The binder covers a patch of the KorB domain formed by short stretches of helix and the loops beside them. Arginines and a lysine flank this surface, while its middle mixes small hydrophobic side chains with serines and threonines. The binder is a 69-residue minibinder that lays two helices across the patch. All structures and binding effects described here are computed, not measured.

Target sequence: MLSPFGKVIRSARIQTSTTLTQLANFLNVSVSFLSAVENGRKPVPSTWRGKAEEFFSQHGLKADFSKEIALSSKQINLDGLPTQTANVLSRVSAVNFQRLSDDRVKEFLEALDKLEKEQNK

Starting binder sequence: SSAAEEEARELELEYRVSKADFEELQEERRRRKAAGEDDDEEIDLFVAFAEETVKNVEKRYLEALRKAQ

Here is the predicted structure of the unmutated complex.
Amino acid sequence: MLSPFGKVIRSARIQTSTTLTQLANFLNVSVSFLSAVENGRKPVPSTWRGKAEEFFSQHGLKADFSKEIALSSKQINLDGLPTQTANVLSRVSAVNFQRLSDDRVKEFLEALDKLEKEQNK
Amino acid sequence: SSAAEEEARELELEYRVSKADFEELQEERRRRKAAGEDDDEEIDLFVAFAEETVKNVEKRYLEALRKAQ
């Protein structure tokens, strides 16, 4: 079963016609280790943030895997983030999303999607 | 139809990548056996997953080709 990271990496590899070996070599890991990470059997190394995007950029695909890495590892690394970004994430973590209706959570996520698209213009 | 033709092209790419992944995992398994490193059951699992994926994608690809006719 593919993890959130595994799903997006597989989609990116299909789009760029790249293989497990090509990506594993770039990340300096074995094919089996990369496969294990893609299938959710091993955690996504935090050092892969930026490196996976670099690999696919070299193959003609501009992508951002930050969300999928966070979901697959169940954590967000605040190191290296601008102070404003870290403060926003801290405020979000104080929200009890389980007490919000599904519609309110969806509205929040849609607002984030809109902001993300505006930044990529 | 144009939508069926686009789906078929996307599935052809997926099939090629899936087949390459399967072949590469088989090669890794063969290499480990030859080197005496055959103590990791996970490689057999991932070879099986990759094979099932190739079969699934092939089926979907053939269906997309029929729709495109």

In the starting model, the binder's first helix supplies most of the interface. Its E14 and V17 rest against target I14, S18 hydrogen-bonds to target R10, and D21 pairs with target R10 and R13. Further along, E24 meets target T19 and T21, L25 lies against target L20 and V31, and R32 reaches target S32. From the second helix, F46 covers target A36, N39 and R41. Each round changes the best design so far, called the parent, and is judged against it. Residues belong to the binder unless marked as the target's.

Round 1 tries D21L+E42Y, and predicted affinity is lower. In the parent, D21 forms salt bridges with target R10 and R13 and a hydrogen bond to the backbone of target L20, whereas E42 only grazes target R41 and K42. Leucine can make none of the aspartate's polar interactions, but the variant has no reliable modelled position, and this round cannot separate the two changes.

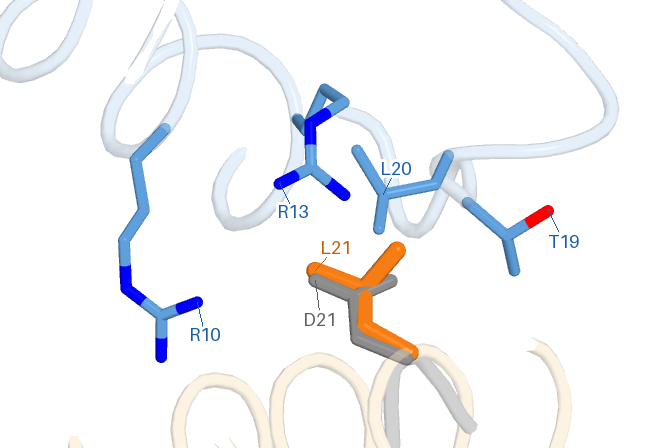
D21L, with the variant laid onto the parent's pose, showing the old side chain in gray, the new one in orange and target R10, R13, T19 and L20 in blue. In every panel, a dashed line is a polar contact in that particular model; the text counts only contacts that most of the models share.

Round 2 makes D21L alone, and this variant is also predicted to bind more weakly. Its placement is again uncertain, but the leucine is evidently enough to cause a loss. The likely reason is that it removes a negative charge beside the target's arginines and takes away a partner for the target's backbone.

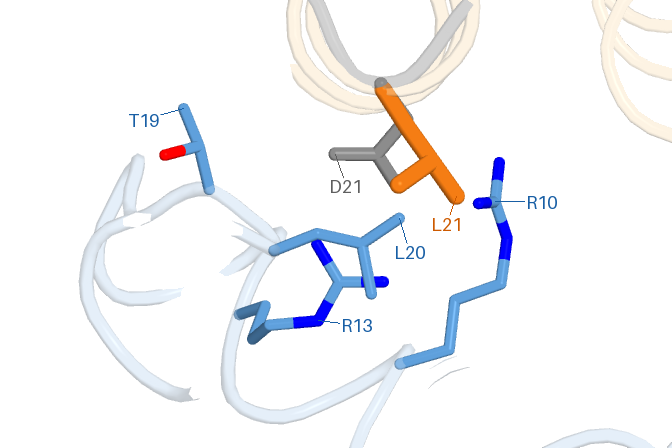
D21L laid onto the parent's pose, beside target R10, R13, T19 and L20.

In round 3, L13F has a negative predicted effect. L13 sits at the rim of the interface, just brushing target I14 and S17. A larger hydrophobic side chain might seem a way to extend that contact, yet the variant cannot be placed with confidence, and the parent's faint contacts do not explain why.

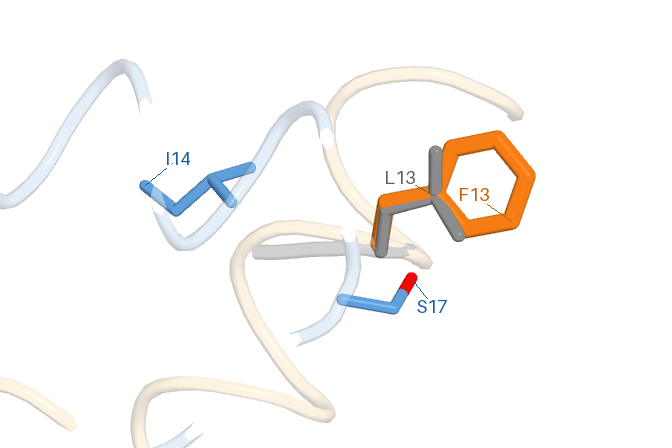
L13F superimposed on the parent's pose, near target I14 and S17.

Round 4 introduces R32L+I43T and leaves predicted affinity about the same. The leucine gives up the arginine's hydrogen bond to target S32, while position 43 stays in marginal contact with that serine. Elsewhere, L25 gains packing against target S32, but E14 leaves target I14 and E24 leaves target T19. The R32 hydrogen bond appears dispensable in this setting, and the starting design remains the parent.

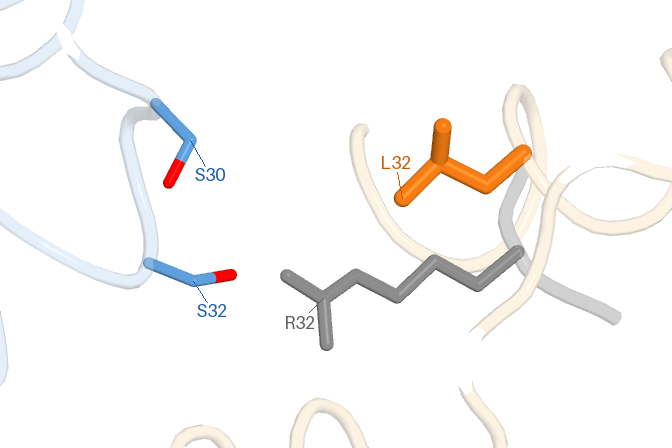
R32L beside target S30 and S32.

With E24M in round 5, the design is predicted to bind more weakly. The parent's glutamate hydrogen-bonds to target T19 and T21, including the backbone of the latter. Methionine has a similar reach but is a poor partner for hydroxyls and amides, which may be why no dependable binding arrangement emerges.

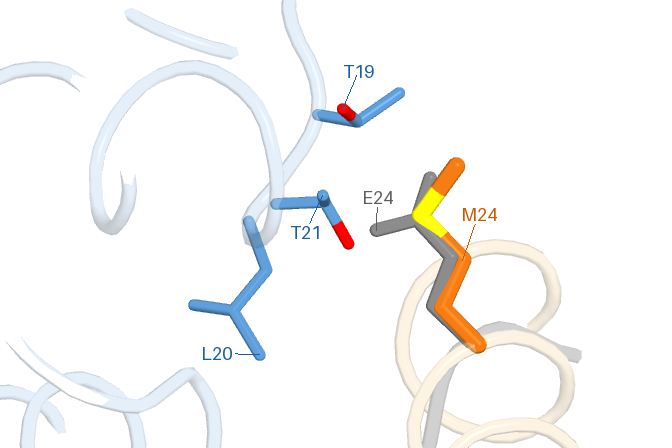
E24M beside target T19, L20 and T21.

Round 6 tests F46M, and predicted affinity is higher. Methionine keeps the ring's contacts with target A36 and R41 and exchanges target N39 for target S35. Around it, L25 now packs against target S32 and E42 against target A36, although E24 loses target T19. A flexible side chain plausibly fits these small helical residues better than a rigid ring does. F46M is carried forward.

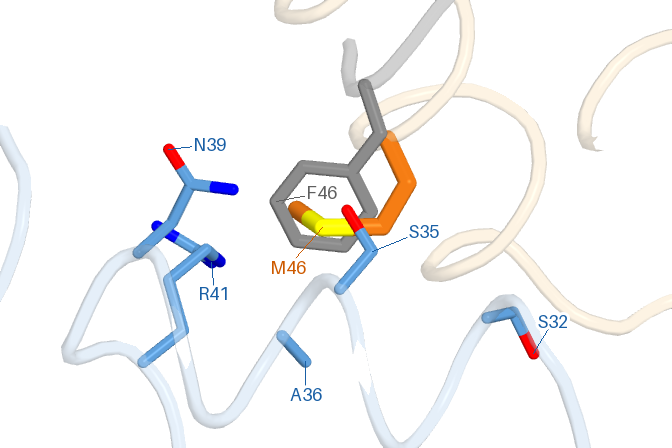
F46M among target S32, S35, A36, N39 and R41.

In round 7, S18E+F49E has a strongly negative predicted effect. S18 hydrogen-bonds to target R10 in the parent, and F49 lies against target N39 and R41. Glutamates near arginines look complementary, but the variant has no trustworthy pose. Lost aromatic packing or crowding at position 18 could each be responsible.

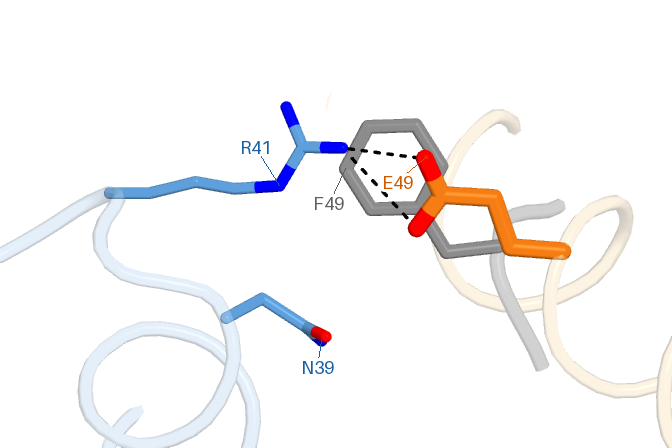
F49E beside target N39 and R41.

Round 8 combines L25H+M46L, and the variant is predicted to bind far more weakly. Both positions lie in the middle of the interface, where L25 contacts target L20, V31, S32 and S35, and M46 contacts target S35, A36 and R41. Histidine brings a polar ring to a partly hydrophobic site, and leucine is shorter and more branched than methionine. Either could spoil the fit, and the modelled complex is too uncertain to say which.

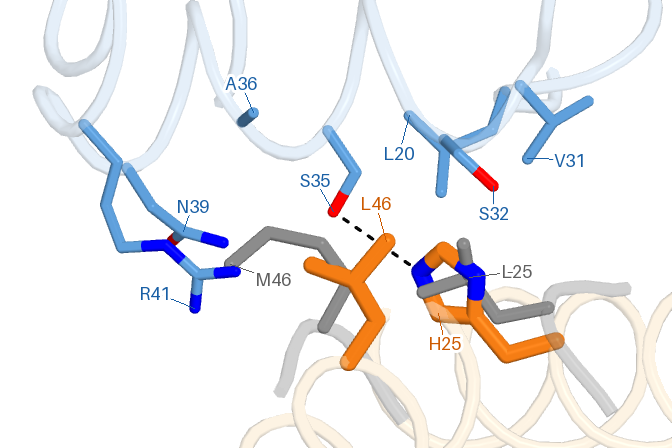
M46L and L25H with target L20, V31, S32, S35, A36, N39 and R41.

For E24Q+M46S, in round 9, the predicted effect is neutral. Glutamine preserves the hydrogen bonds to target L20 and T21, so these do not appear to need a charge. Serine replaces the methionine's packing with hydrogen bonds to target S35, R41 and the backbone of S32. L45 and F49 gain some packing, while E42 loses a salt bridge to target K42. The gains and losses seem to balance, and the parent is retained.

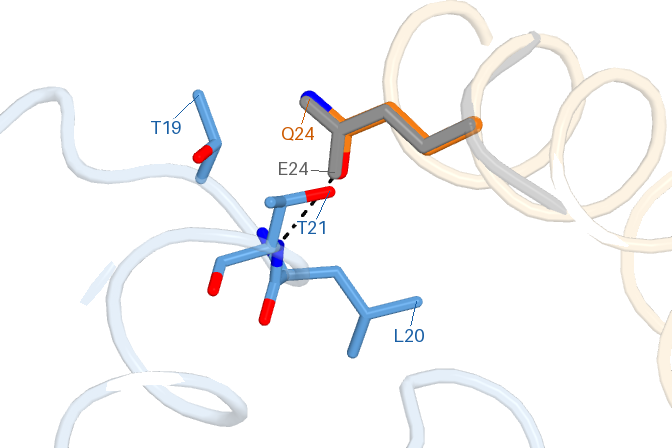
E24Q beside target T19, L20 and T21.

Round 10 makes L13K, which is predicted to bind more tightly. Lysine, like the leucine before it, only skims target I14, and the contact that is gained lies far away, between L45 and target R41. A charged, flexible side chain may suit this rim better than leucine or phenylalanine, but the local contacts offer no explanation. L13K joins F46M in the parent.

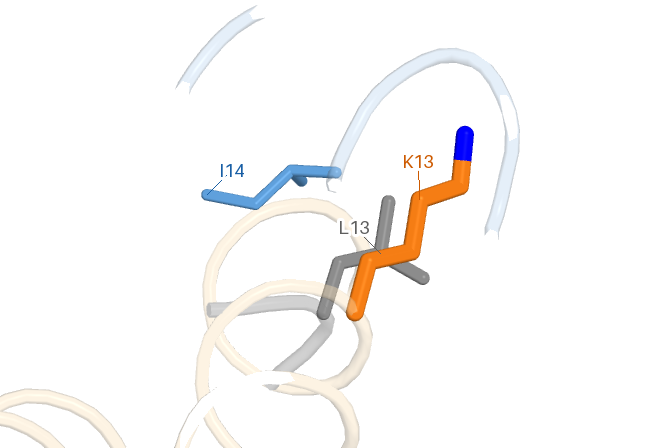
L13K beside target I14.

Round 11 tries D21E, and predicted affinity is much lower. The parent's aspartate forms a salt bridge with target R13 and nestles against target L20. Glutamate pairs with both target R10 and R13, but loses the L20 contact and lies near the like-charged target E38. Aspartate has also approached that residue without evident harm, so repulsion alone is a weak explanation. Taken with D21L, the result suggests that this site needs a short side chain as well as a negative charge.

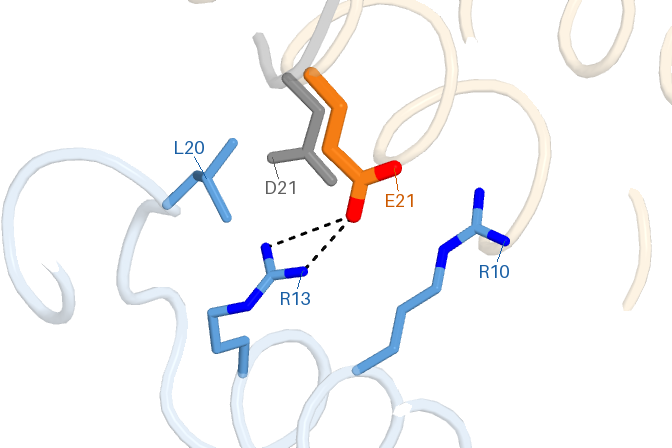
D21E with target R10, R13 and L20.

The predicted effect of E24H, in round 12, is negative. Histidine rests on target T19 and T21 and keeps a hydrogen bond to the latter, but loses the glutamate's bonds to the backbone of target L20 and T21. New hydrogen bonds from D21 to target L20 and from E28 to target S32 do not make up the difference. As with methionine, bulk that fails to satisfy this stretch of backbone may be a liability.

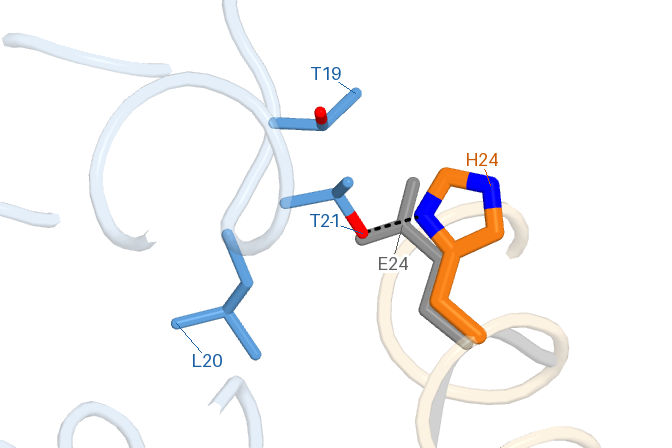
E24H beside target T19, L20 and T21.

Round 13 pairs E24G+D44S, and predicted affinity is higher. Glycine scarcely reaches target T21 and V31, and position 44 has no stable target contact before or after. Nearby, however, V17 gains packing against target S17, A20 meets target T19, and D21 hydrogen-bonds to the backbone of target L20, while M46 loses target R41. Removing the side chain at position 24 may let the first helix settle closer, although neither change is tested alone. Both pass into the parent.

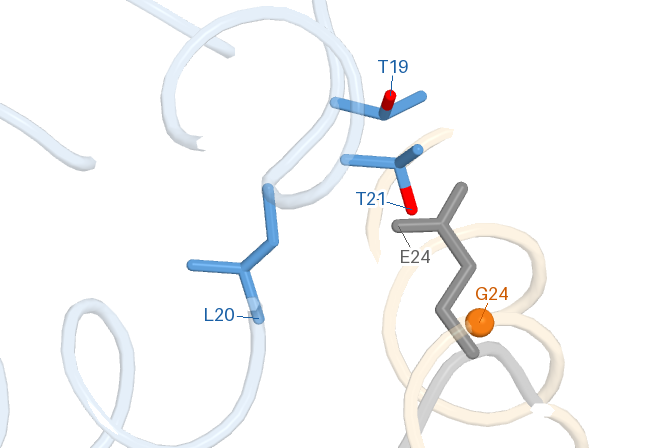
E24G beside target T19, L20 and T21.

In round 14, L25W+T53D is predicted to bind much more weakly. Tryptophan is probably too large for the leucine's place among target L20, V31, S32 and S35. T53 only just reaches target R10, and an aspartate there could add a cost of its own. With no convincing pose for the variant, the loss cannot be assigned to either change.

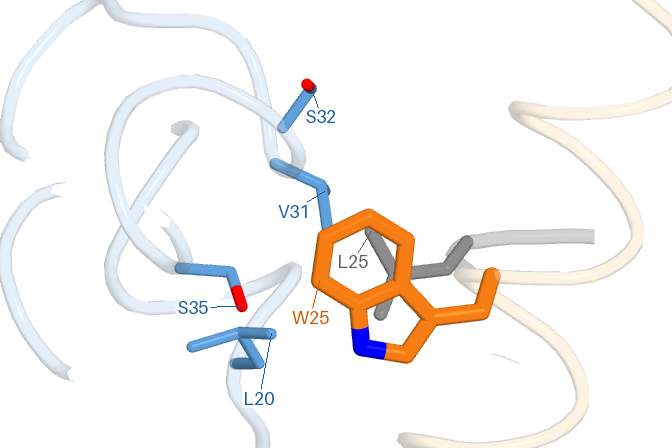
L25W among target L20, V31, S32 and S35.

Round 15 introduces V17I, with essentially no change in predicted affinity. Isoleucine lies against target S17 just as valine does, and A20 loses its contact with target T19. The added methylene group appears to find nothing useful, and the parent keeps valine.

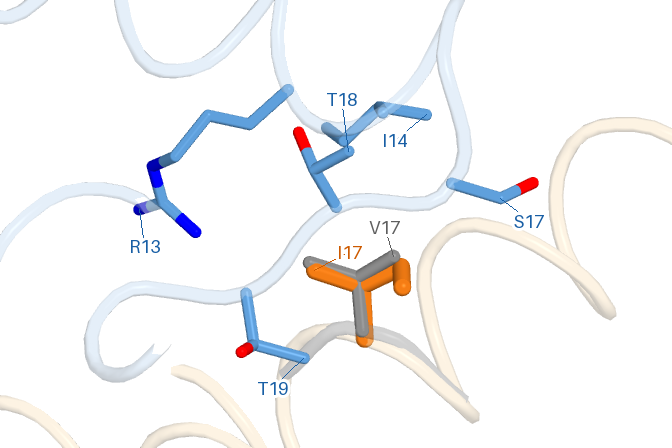
V17I with target R13, I14, S17, T18 and T19.

Round 16 tests E14L+E42D, and predicted affinity is lower. Leucine packs against target I14, as the glutamate already does. The shorter acid at position 42 trades packing on target A36 for a salt bridge with target K42. Salt bridges exposed to water often contribute little, so this may be a poor exchange, though E14L could also be responsible. Neither change is kept.

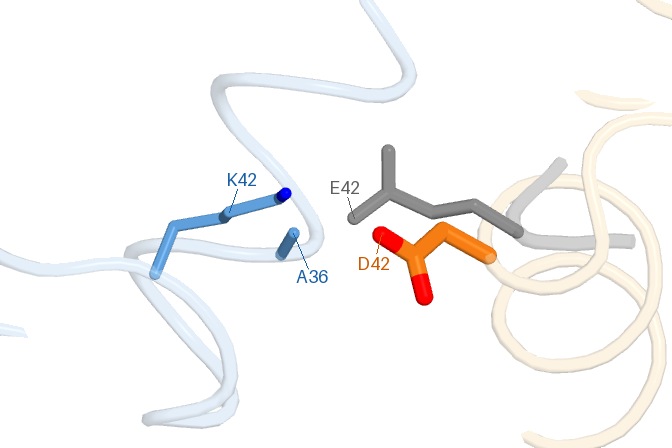
E42D beside target A36 and K42.

The best design is therefore that of round 13, which carries L13K+E24G+D44S+F46M. It is predicted to bind far more tightly than the starting design, and its interface is modelled with confidence.

Final binder sequence: SSAAEEEARELEKEYRVSKADFEGLQEERRRRKAAGEDDDEEISLMVAFAEETVKNVEKRYLEALRKAQ

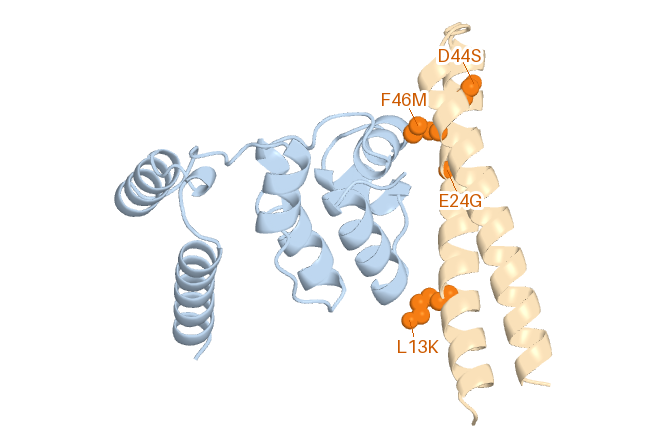
The final complex, with the target in pale blue, the binder in pale orange and the side chains that differ from the start as orange spheres.

On this target, the predictions favor an interface built around a short acid and compact hydrophobic side chains. Aspartate at position 21 pairs with target R13 and the backbone of target L20, and neither leucine nor glutamate replaces it. Leucine at 25 covers target L20, V31, S32 and S35, while methionine at 46 suits target S35 and A36 better than phenylalanine does; serine there is tolerated alongside E24Q. Around this center, S18 bonds to target R10, E28 and R32 bond to target S32, and L45 and F49 lie against target R41 and N39, respectively. Lysine is preferred at position 13, and glycine at 24 in combination with serine at 44.

The predictions argue against phenylalanine at 13 and against methionine or histidine at 24. Less directly, because the evidence comes from paired changes, they disfavor rings at 25 and new acids at 18, 49 and 53. Although the patch is rich in arginine, the modelled binding appears to depend more on a close fit than on additional negative charge.